User: The target is a carboxymuconolactone decarboxylase family protein from a Chloroflexota bacterium: MTQQTEEESPIRALLGDVAPRLADLTEEVVVDQLWEHEGGISKRDRSFMTVATLTALYRTEQLRAHIGMALENGVTREEIGEIITHMAAYAGWPCAVNAAIVAGEVYEELDG

The starting nanobody, numbered sequentially rather than by an antibody scheme, is: QVQLQESGGGLVQAGGSLRLSCAASGRTLNNYIVGWFRQAPGKEREFVAAVIVREGRTYNADSVKGRFTISRDNAKNTVSLQMNSLKPEDTAVYYCAAVPQYKLYSRPWSYWGQGTQVTVSS

Co-folded model of the target and the binder:
Amino acid sequence: MTQQTEEESPIRALLGDVAPRLADLTEEVVVDQLWEHEGGISKRDRSFMTVATLTALYRTEQLRAHIGMALENGVTREEIGEIITHMAAYAGWPCAVNAAIVAGEVYEELDG
Amino acid sequence: QVQLQESGGGLVQAGGSLRLSCAASGRTLNNYIVGWFRQAPGKEREFVAAVIVREGRTYNADSVKGRFTISRDNAKNTVSLQMNSLKPEDTAVYYCAAVPQYKLYSRPWSYWGQGTQVTVSS
């Protein structure tokens, strides 16, 4: 346990100097208490909602991370495309086009 | 999938400079976040600097701000740490680490090098 937890997370490395409490809360609340919560909705369902929300809010950097996380949580590339397409109708066409471009970039990285 | 190898460590007098390099094989680092960490004897590993390779955006720990500069060389598939104005307290084993940019929220960092020793003498 302690050996594998001695490593600093990527989010702590990026935020720790500027906003150390935000880094702490991100790990403690968002990761440990929200995403790792057993029961209720699945990680897959959480990823559906998160990708849709970040698409709508035009949050390109966070969307990039969460498309990758969605794939790890069992959301398929086809499903990501359907989420994005759905959001064009409810959040606007430009944010959906942006999200599709971001998804393509993630897929290109994964495919090598 | 990616393998990291540090180089450039050694012995240097206080006030001197060293340049560490982290070479990657297996995959290009373009879609990775790459960081440098250090661990002095008897102390916990601490963050030194990081770069989002695709964007070139860098982050430095306060303890090294102004003295260390992290940079990327996409052609050589390397990330470097230029260390200036070295102090004895900078003595440590320096490690590079990488994580795919899409795994930003994961714990821990996905790949680590073996480390390179930096010793700063008075």

Reply: All structures and outcomes here come from computation, not from experiment.

User: Could Arg27Met, Ile52Pro and Tyr102Ile cost the starting binder some predicted grip?

Reply: Yes, the modelled grip loosens, and the variant has no reliable placement. Originally, Arg27 hydrogen-bonds to target Glu109's backbone, Ile52 touches target Leu14, and Tyr102 in CDR3 covers target Gly68, Val106 and Leu110. Any of these could be missed.

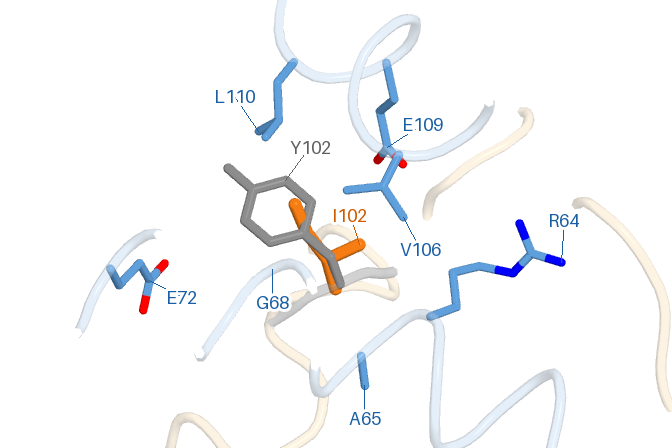
Tyr102Ile near target Gly68, Val106 and Leu110, with the old side chain gray, the new orange and target residues blue. Each close-up shows one of several predicted models, with close polar atoms joined by dashes; some don't hold up in repeat predictions, and the text doesn't count them.

User: Are Tyr102Arg, Tyr105Val and Ser106Ile likely to strengthen predicted binding?

Reply: No, they probably weaken it greatly, leaving the docking uncertain. Two CDR3 rings disappear, including Tyr105, which lies against target Ile11, Thr26, Ala65 and His66. Valine plausibly cannot fill that space.

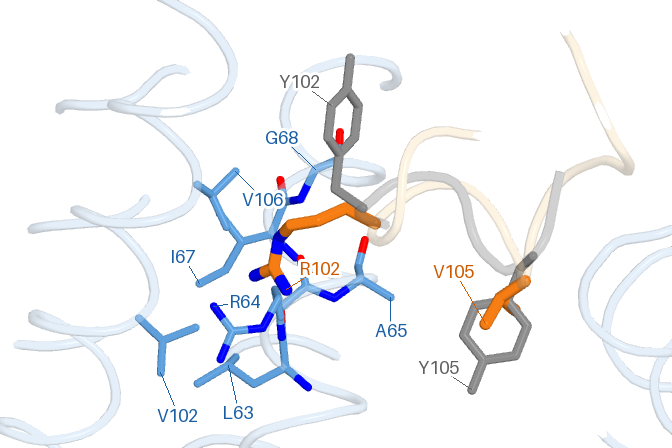
Tyr102Arg and Tyr105Val laid onto the earlier pose, near target Arg64, Ala65 and Gly68.

User: Claim: the Ile33Pro, Tyr59Leu, Leu104Ile variant and the reference, our best so far, bind about equally. True or false?

Reply: False; it is predicted to bind worse, with no trustworthy arrangement. In the reference, Ile33 and Tyr59 meet target Leu14, and Leu104 meets target Pro10 and Ile11. Reshaping them may spoil the fit to this hydrophobic helix.

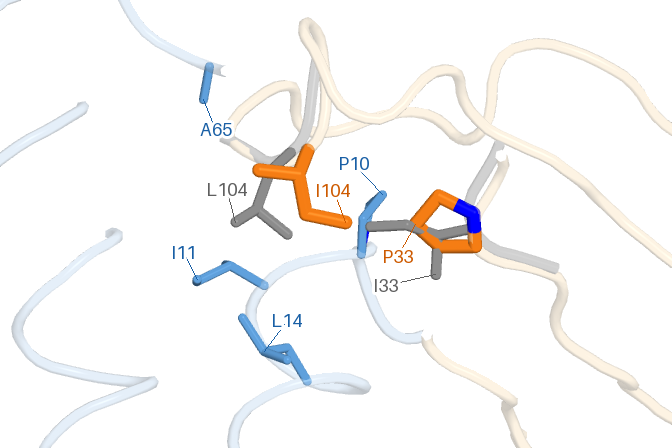
Leu104Ile and Ile33Pro near target Pro10, Ile11 and Leu14.

User: Could Asn31Asp, Ala50Ser and Leu104Met loosen the hold?

Reply: Yes, the predicted hold loosens, and the position becomes unclear. Asn31 in CDR1 adjoins target Glu109, while Ala50 only grazes target Leu14. The cause cannot be singled out.

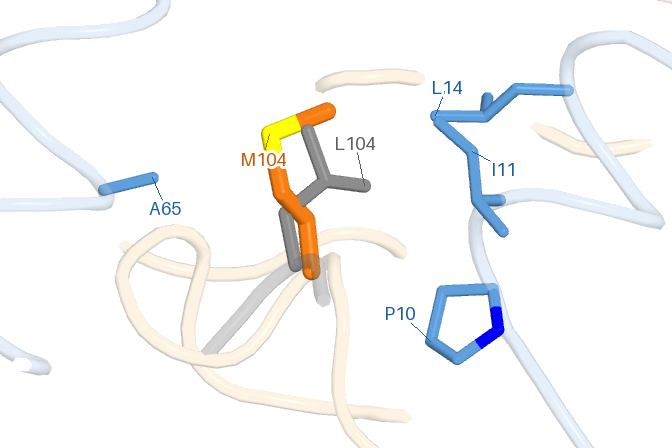
Leu104Met near target Pro10, Ile11 and Ala65.

User: Are Gln101Leu, Tyr102Phe and Tyr105Phe likely to help?

Reply: No, they are predicted to be neutral, so the reference stays. Leu101 still touches target Arg64, Phe102 keeps target Gly68 and Leu110, and Phe105 keeps target Ile11 and Thr26. The rings seem to matter more than their hydroxyls.

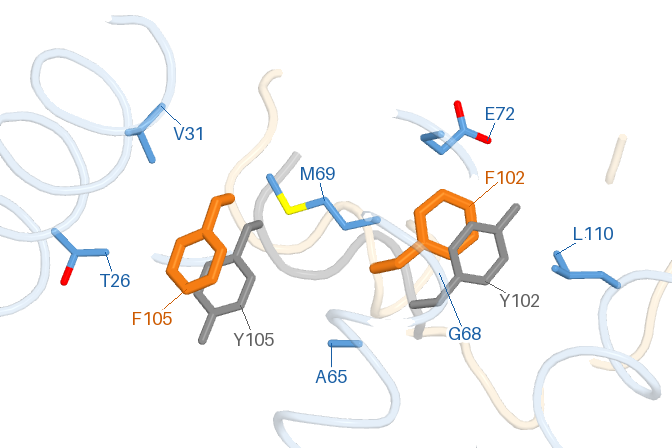
Tyr102Phe and Tyr105Phe near target Thr26, Val31, Gly68 and Leu110.

User: Claim: Leu104Met with Pro108Ala binds about as well as the reference. True or false?

Reply: False; predicted binding improves, making this the reference. Met104 touches target Ala65 and forms a backbone-to-backbone hydrogen bond with target Ile11, while Ala108 brushes target Pro10. Removing proline may let CDR3 settle differently, but methionine also features in an earlier setback, so credit is uncertain.

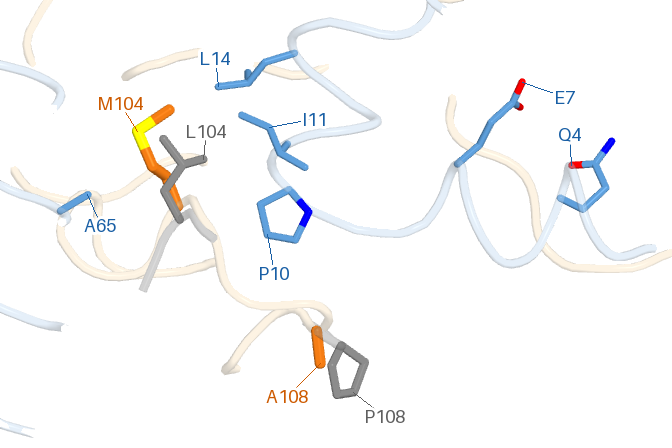
Leu104Met and Pro108Ala near target Pro10, Ile11 and Ala65.

User: Could Arg54Lys, Arg57Pro and Arg107Thr cost some grip?

Reply: Yes, the computed grip loosens. Salt bridges vanish from Arg54 to target Glu105, Arg57 to target Glu61, and Arg107 to target Glu27 and Asp32. Threonine is short and uncharged, probably a poor match for that acidic pair.

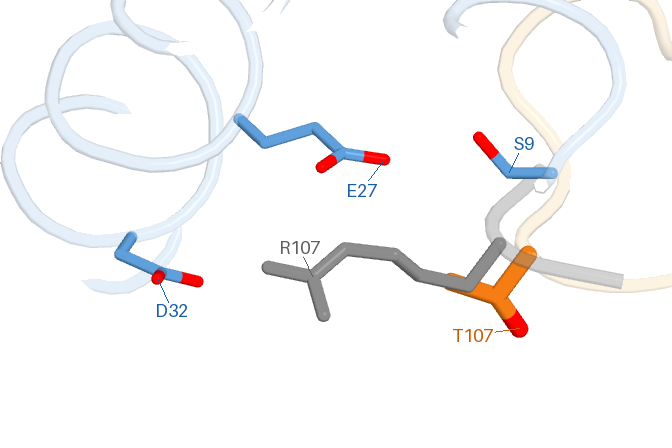
Arg107Thr near target Ser9, Glu27 and Asp32.

User: Are Tyr59Arg, Val99Arg and Tyr102Leu likely to strengthen binding?

Reply: No, predicted binding falls sharply, with no credible placement. Charges replace side chains resting on nonpolar target Leu14 and Pro10, and binder position 102 loses its ring. Each could hurt.

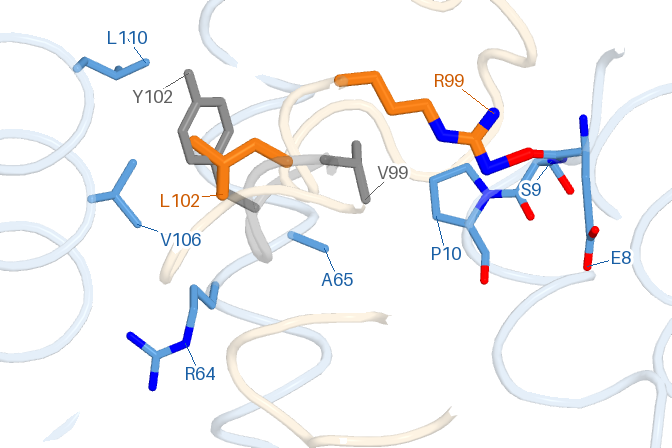
Tyr102Leu and Val99Arg near target Pro10, Val106 and Leu110.

User: Claim: Tyr32Val, Arg57Asn and Trp109Phe leave binding about equal. True or false?

Reply: True, as modelled, and the reference stays. Binder Phe109 loses tryptophan's hydrogen bond to target Glu8's backbone, but still covers target Ser9 and Pro10 and reaches Ala13. Tyr32's hydrogen bond to target Glu109 and Arg57's salt bridge also go, so neither looks essential.

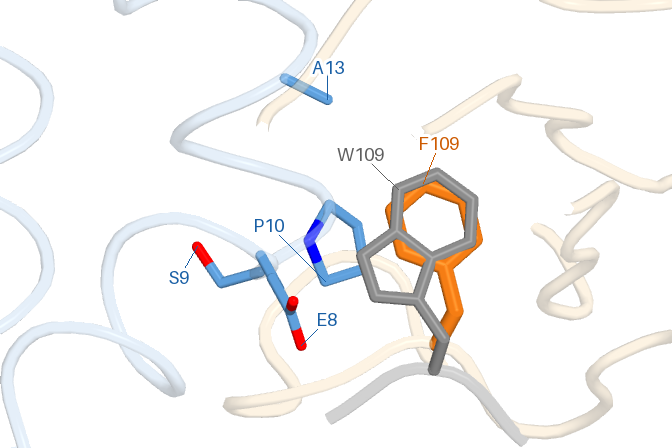
Trp109Phe near target Glu8, Ser9, Pro10 and Ala13.

User: Could Tyr59Trp, Ala108Tyr and Trp109Thr weaken the hold?

Reply: Yes, the predicted hold weakens greatly, and the docking is unresolved. Threonine, unlike phenylalanine, offers no flat face to target Ser9 and Pro10. The added bulk at binder positions 59 and 108 might also interfere.

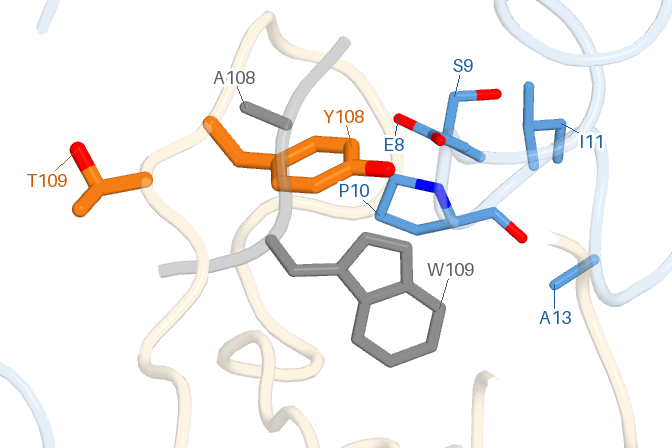
Trp109Thr and Ala108Tyr laid onto the earlier pose, near target Glu8, Ser9 and Pro10.

User: Are Tyr59Val, Tyr102Trp and Lys103Arg likely to strengthen binding?

Reply: Yes, the prediction improves, and this becomes the reference. Trp102 spreads over target Ala65, Gly68, Met69 and Leu110 and hydrogen-bonds to target Glu72. Arg103 forms a salt bridge with that glutamate, which lysine only skims in the previous reference. Val59 still touches target Leu14. Glycine's missing side chain plausibly leaves room for the larger ring.

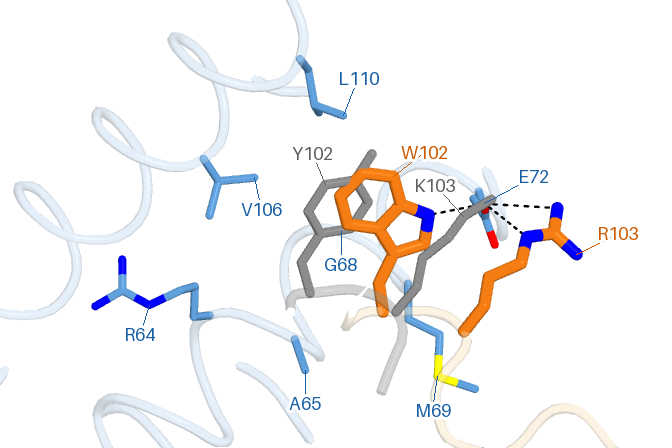
Tyr102Trp and Lys103Arg near target Gly68, Met69 and Glu72.

User: Claim: Val59Ile, Val99Leu and Trp102Glu leave binding about equal. True or false?

Reply: False; modelled binding is worse. Ile59 and Leu99 keep their partners, but Glu102 loses target Met69 and Leu110 and replaces the hydrogen bond to target Glu72 with a nearby like charge, the likeliest cause.

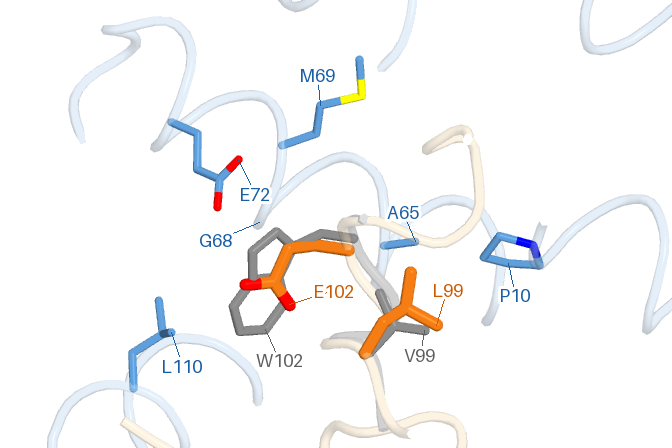
Trp102Glu and Val99Leu near target Pro10, Met69 and Glu72.

User: Could Asn30Ala and Trp109Val cost some grip?

Reply: Yes, a great deal of predicted grip, and no dependable orientation emerges. Asn30 hardly reaches the target, so suspicion falls on losing the ring over target Ser9 and Pro10.

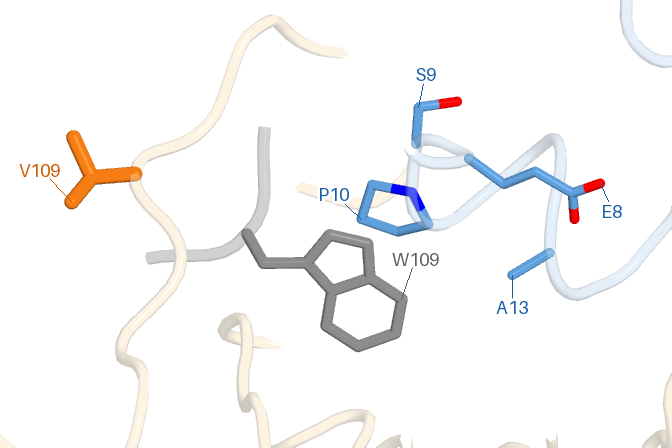
Trp109Val laid onto the earlier pose, near target Glu8, Ser9 and Pro10.

User: Are Arg27His, Arg54Lys and Val59Tyr likely to help?

Reply: No, predicted binding weakens. His27 hydrogen-bonds to the target backbone at Glu109 instead of Leu110, while Lys54 and Tyr59 keep their neighbors. Arg107 loses its salt bridge to target Glu27, but the contacts offer no clear explanation.

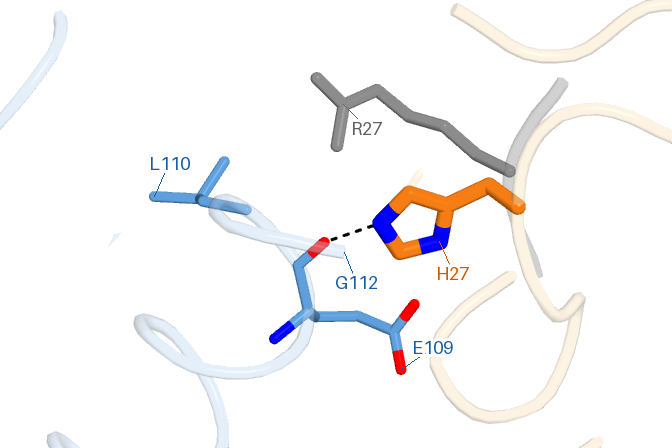
Arg27His near target Glu109 and Leu110.

User: Claim: Asn31Asp, Ile52Tyr and Arg107Thr leave binding about equal. True or false?

Reply: False; the variant is expected to bind worse. Thr107 again gives up the salt bridges to target Glu27 and Asp32, the probable cost. Asp31 touches target Arg64 but sits near the like-charged target Glu109, and Tyr52 stays against target Leu14.

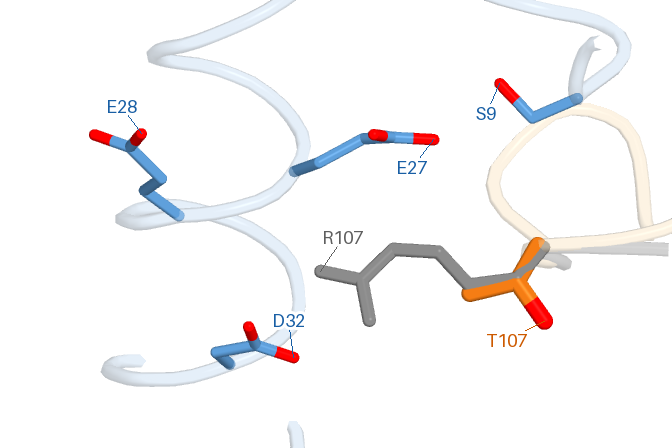
Arg107Thr near target Ser9, Glu27 and Asp32.

User: Could Arg107Gln and Trp109Leu loosen the hold?

Reply: Yes, the computed hold loosens drastically, with no convincing placement. Glutamine cannot form arginine's salt bridges, and leucine, though hydrophobic, probably cannot replace a ring over target Pro10.

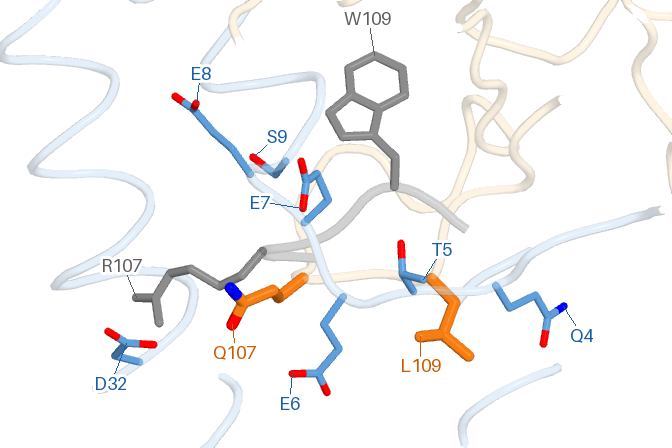
Arg107Gln and Trp109Leu near target Glu8, Ser9 and Asp32.

User: Are Asn30Tyr, Ile33Ala and Arg103Leu likely to strengthen binding?

Reply: No, predicted binding is far weaker. Tyr30 finds no steady partner, Ala33 scarcely reaches target Leu14, and Leu103 drops the salt bridge to target Glu72. Trp102's hydrogen bond to Glu72 also goes, so two separate patches appear to suffer.

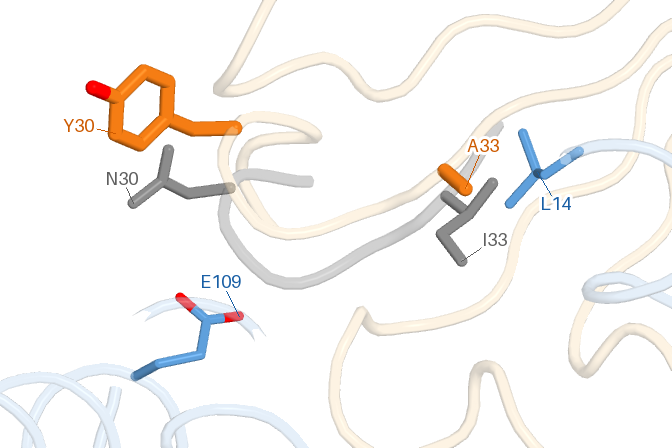
Ile33Ala and Asn30Tyr near target Leu14 and Glu109.

User: Claim: Asn31Asp, Ile33Phe and Gln101Arg leave binding about equal. True or false?

Reply: False; predicted binding is better, and this becomes the reference. Where glutamine makes only glancing contact, Arg101 forms a salt bridge with target Glu61 and lies along target Arg64 and Ala65. Asp31 also touches Arg64, perhaps easing the repulsion between the arginines. Phe33 rests on target Leu14, and Tyr105 gains target Val30, Trp35 and Met69, although Met104's backbone hydrogen bond disappears. No substitution can be credited alone.

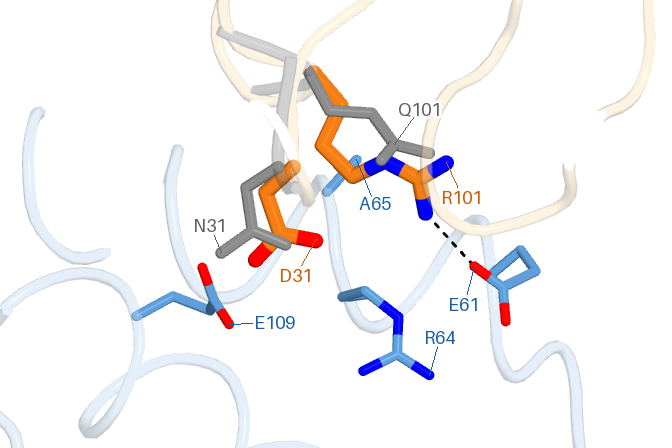
Gln101Arg and Asn31Asp near target Glu61, Arg64 and Glu109.

User: Which design is best overall?

Reply: That variant, predicted to bind far better than the start, with moderate confidence in its interface. It carries Asn31Asp, Ile33Phe, Tyr59Val, Gln101Arg, Tyr102Trp, Lys103Arg, Leu104Met and Pro108Ala: QVQLQESGGGLVQAGGSLRLSCAASGRTLNDYFVGWFRQAPGKEREFVAAVIVREGRTVNADSVKGRFTISRDNAKNTVSLQMNSLKPEDTAVYYCAAVPRWRMYSRAWSYWGQGTQVTVSS

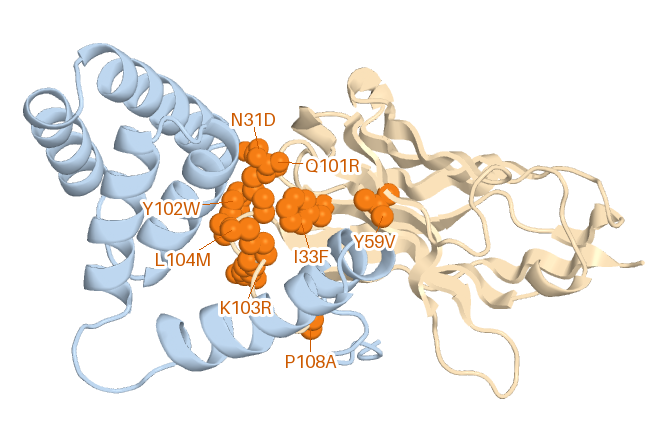
The final complex, target pale blue and binder pale orange, with side chains that differ from the start as orange spheres.

User: What does this target want from a binder?

Reply: The predictions favor an aromatic, positively charged CDR3, though grouped substitutions make each preference an inference. Rings suit binder position 102, against target Gly68 and Met69; position 105, against target Ile11 and Thr26; and position 109, over target Ser9 and Pro10. The best design uses tryptophan, tyrosine and tryptophan there, and phenylalanine appears tolerable at each.

Arginines at binder positions 101, 103 and 107 pair with target Glu61, Glu72 and the Glu27/Asp32 patch, respectively. Hydrophobic side chains at binder positions 33, 59 and 99 cover target Leu14 and Pro10.

The predictions argue against removing those rings, neutralizing binder positions 103 or 107, placing an acid beside target Glu72, or putting alanine or proline at binder position 33.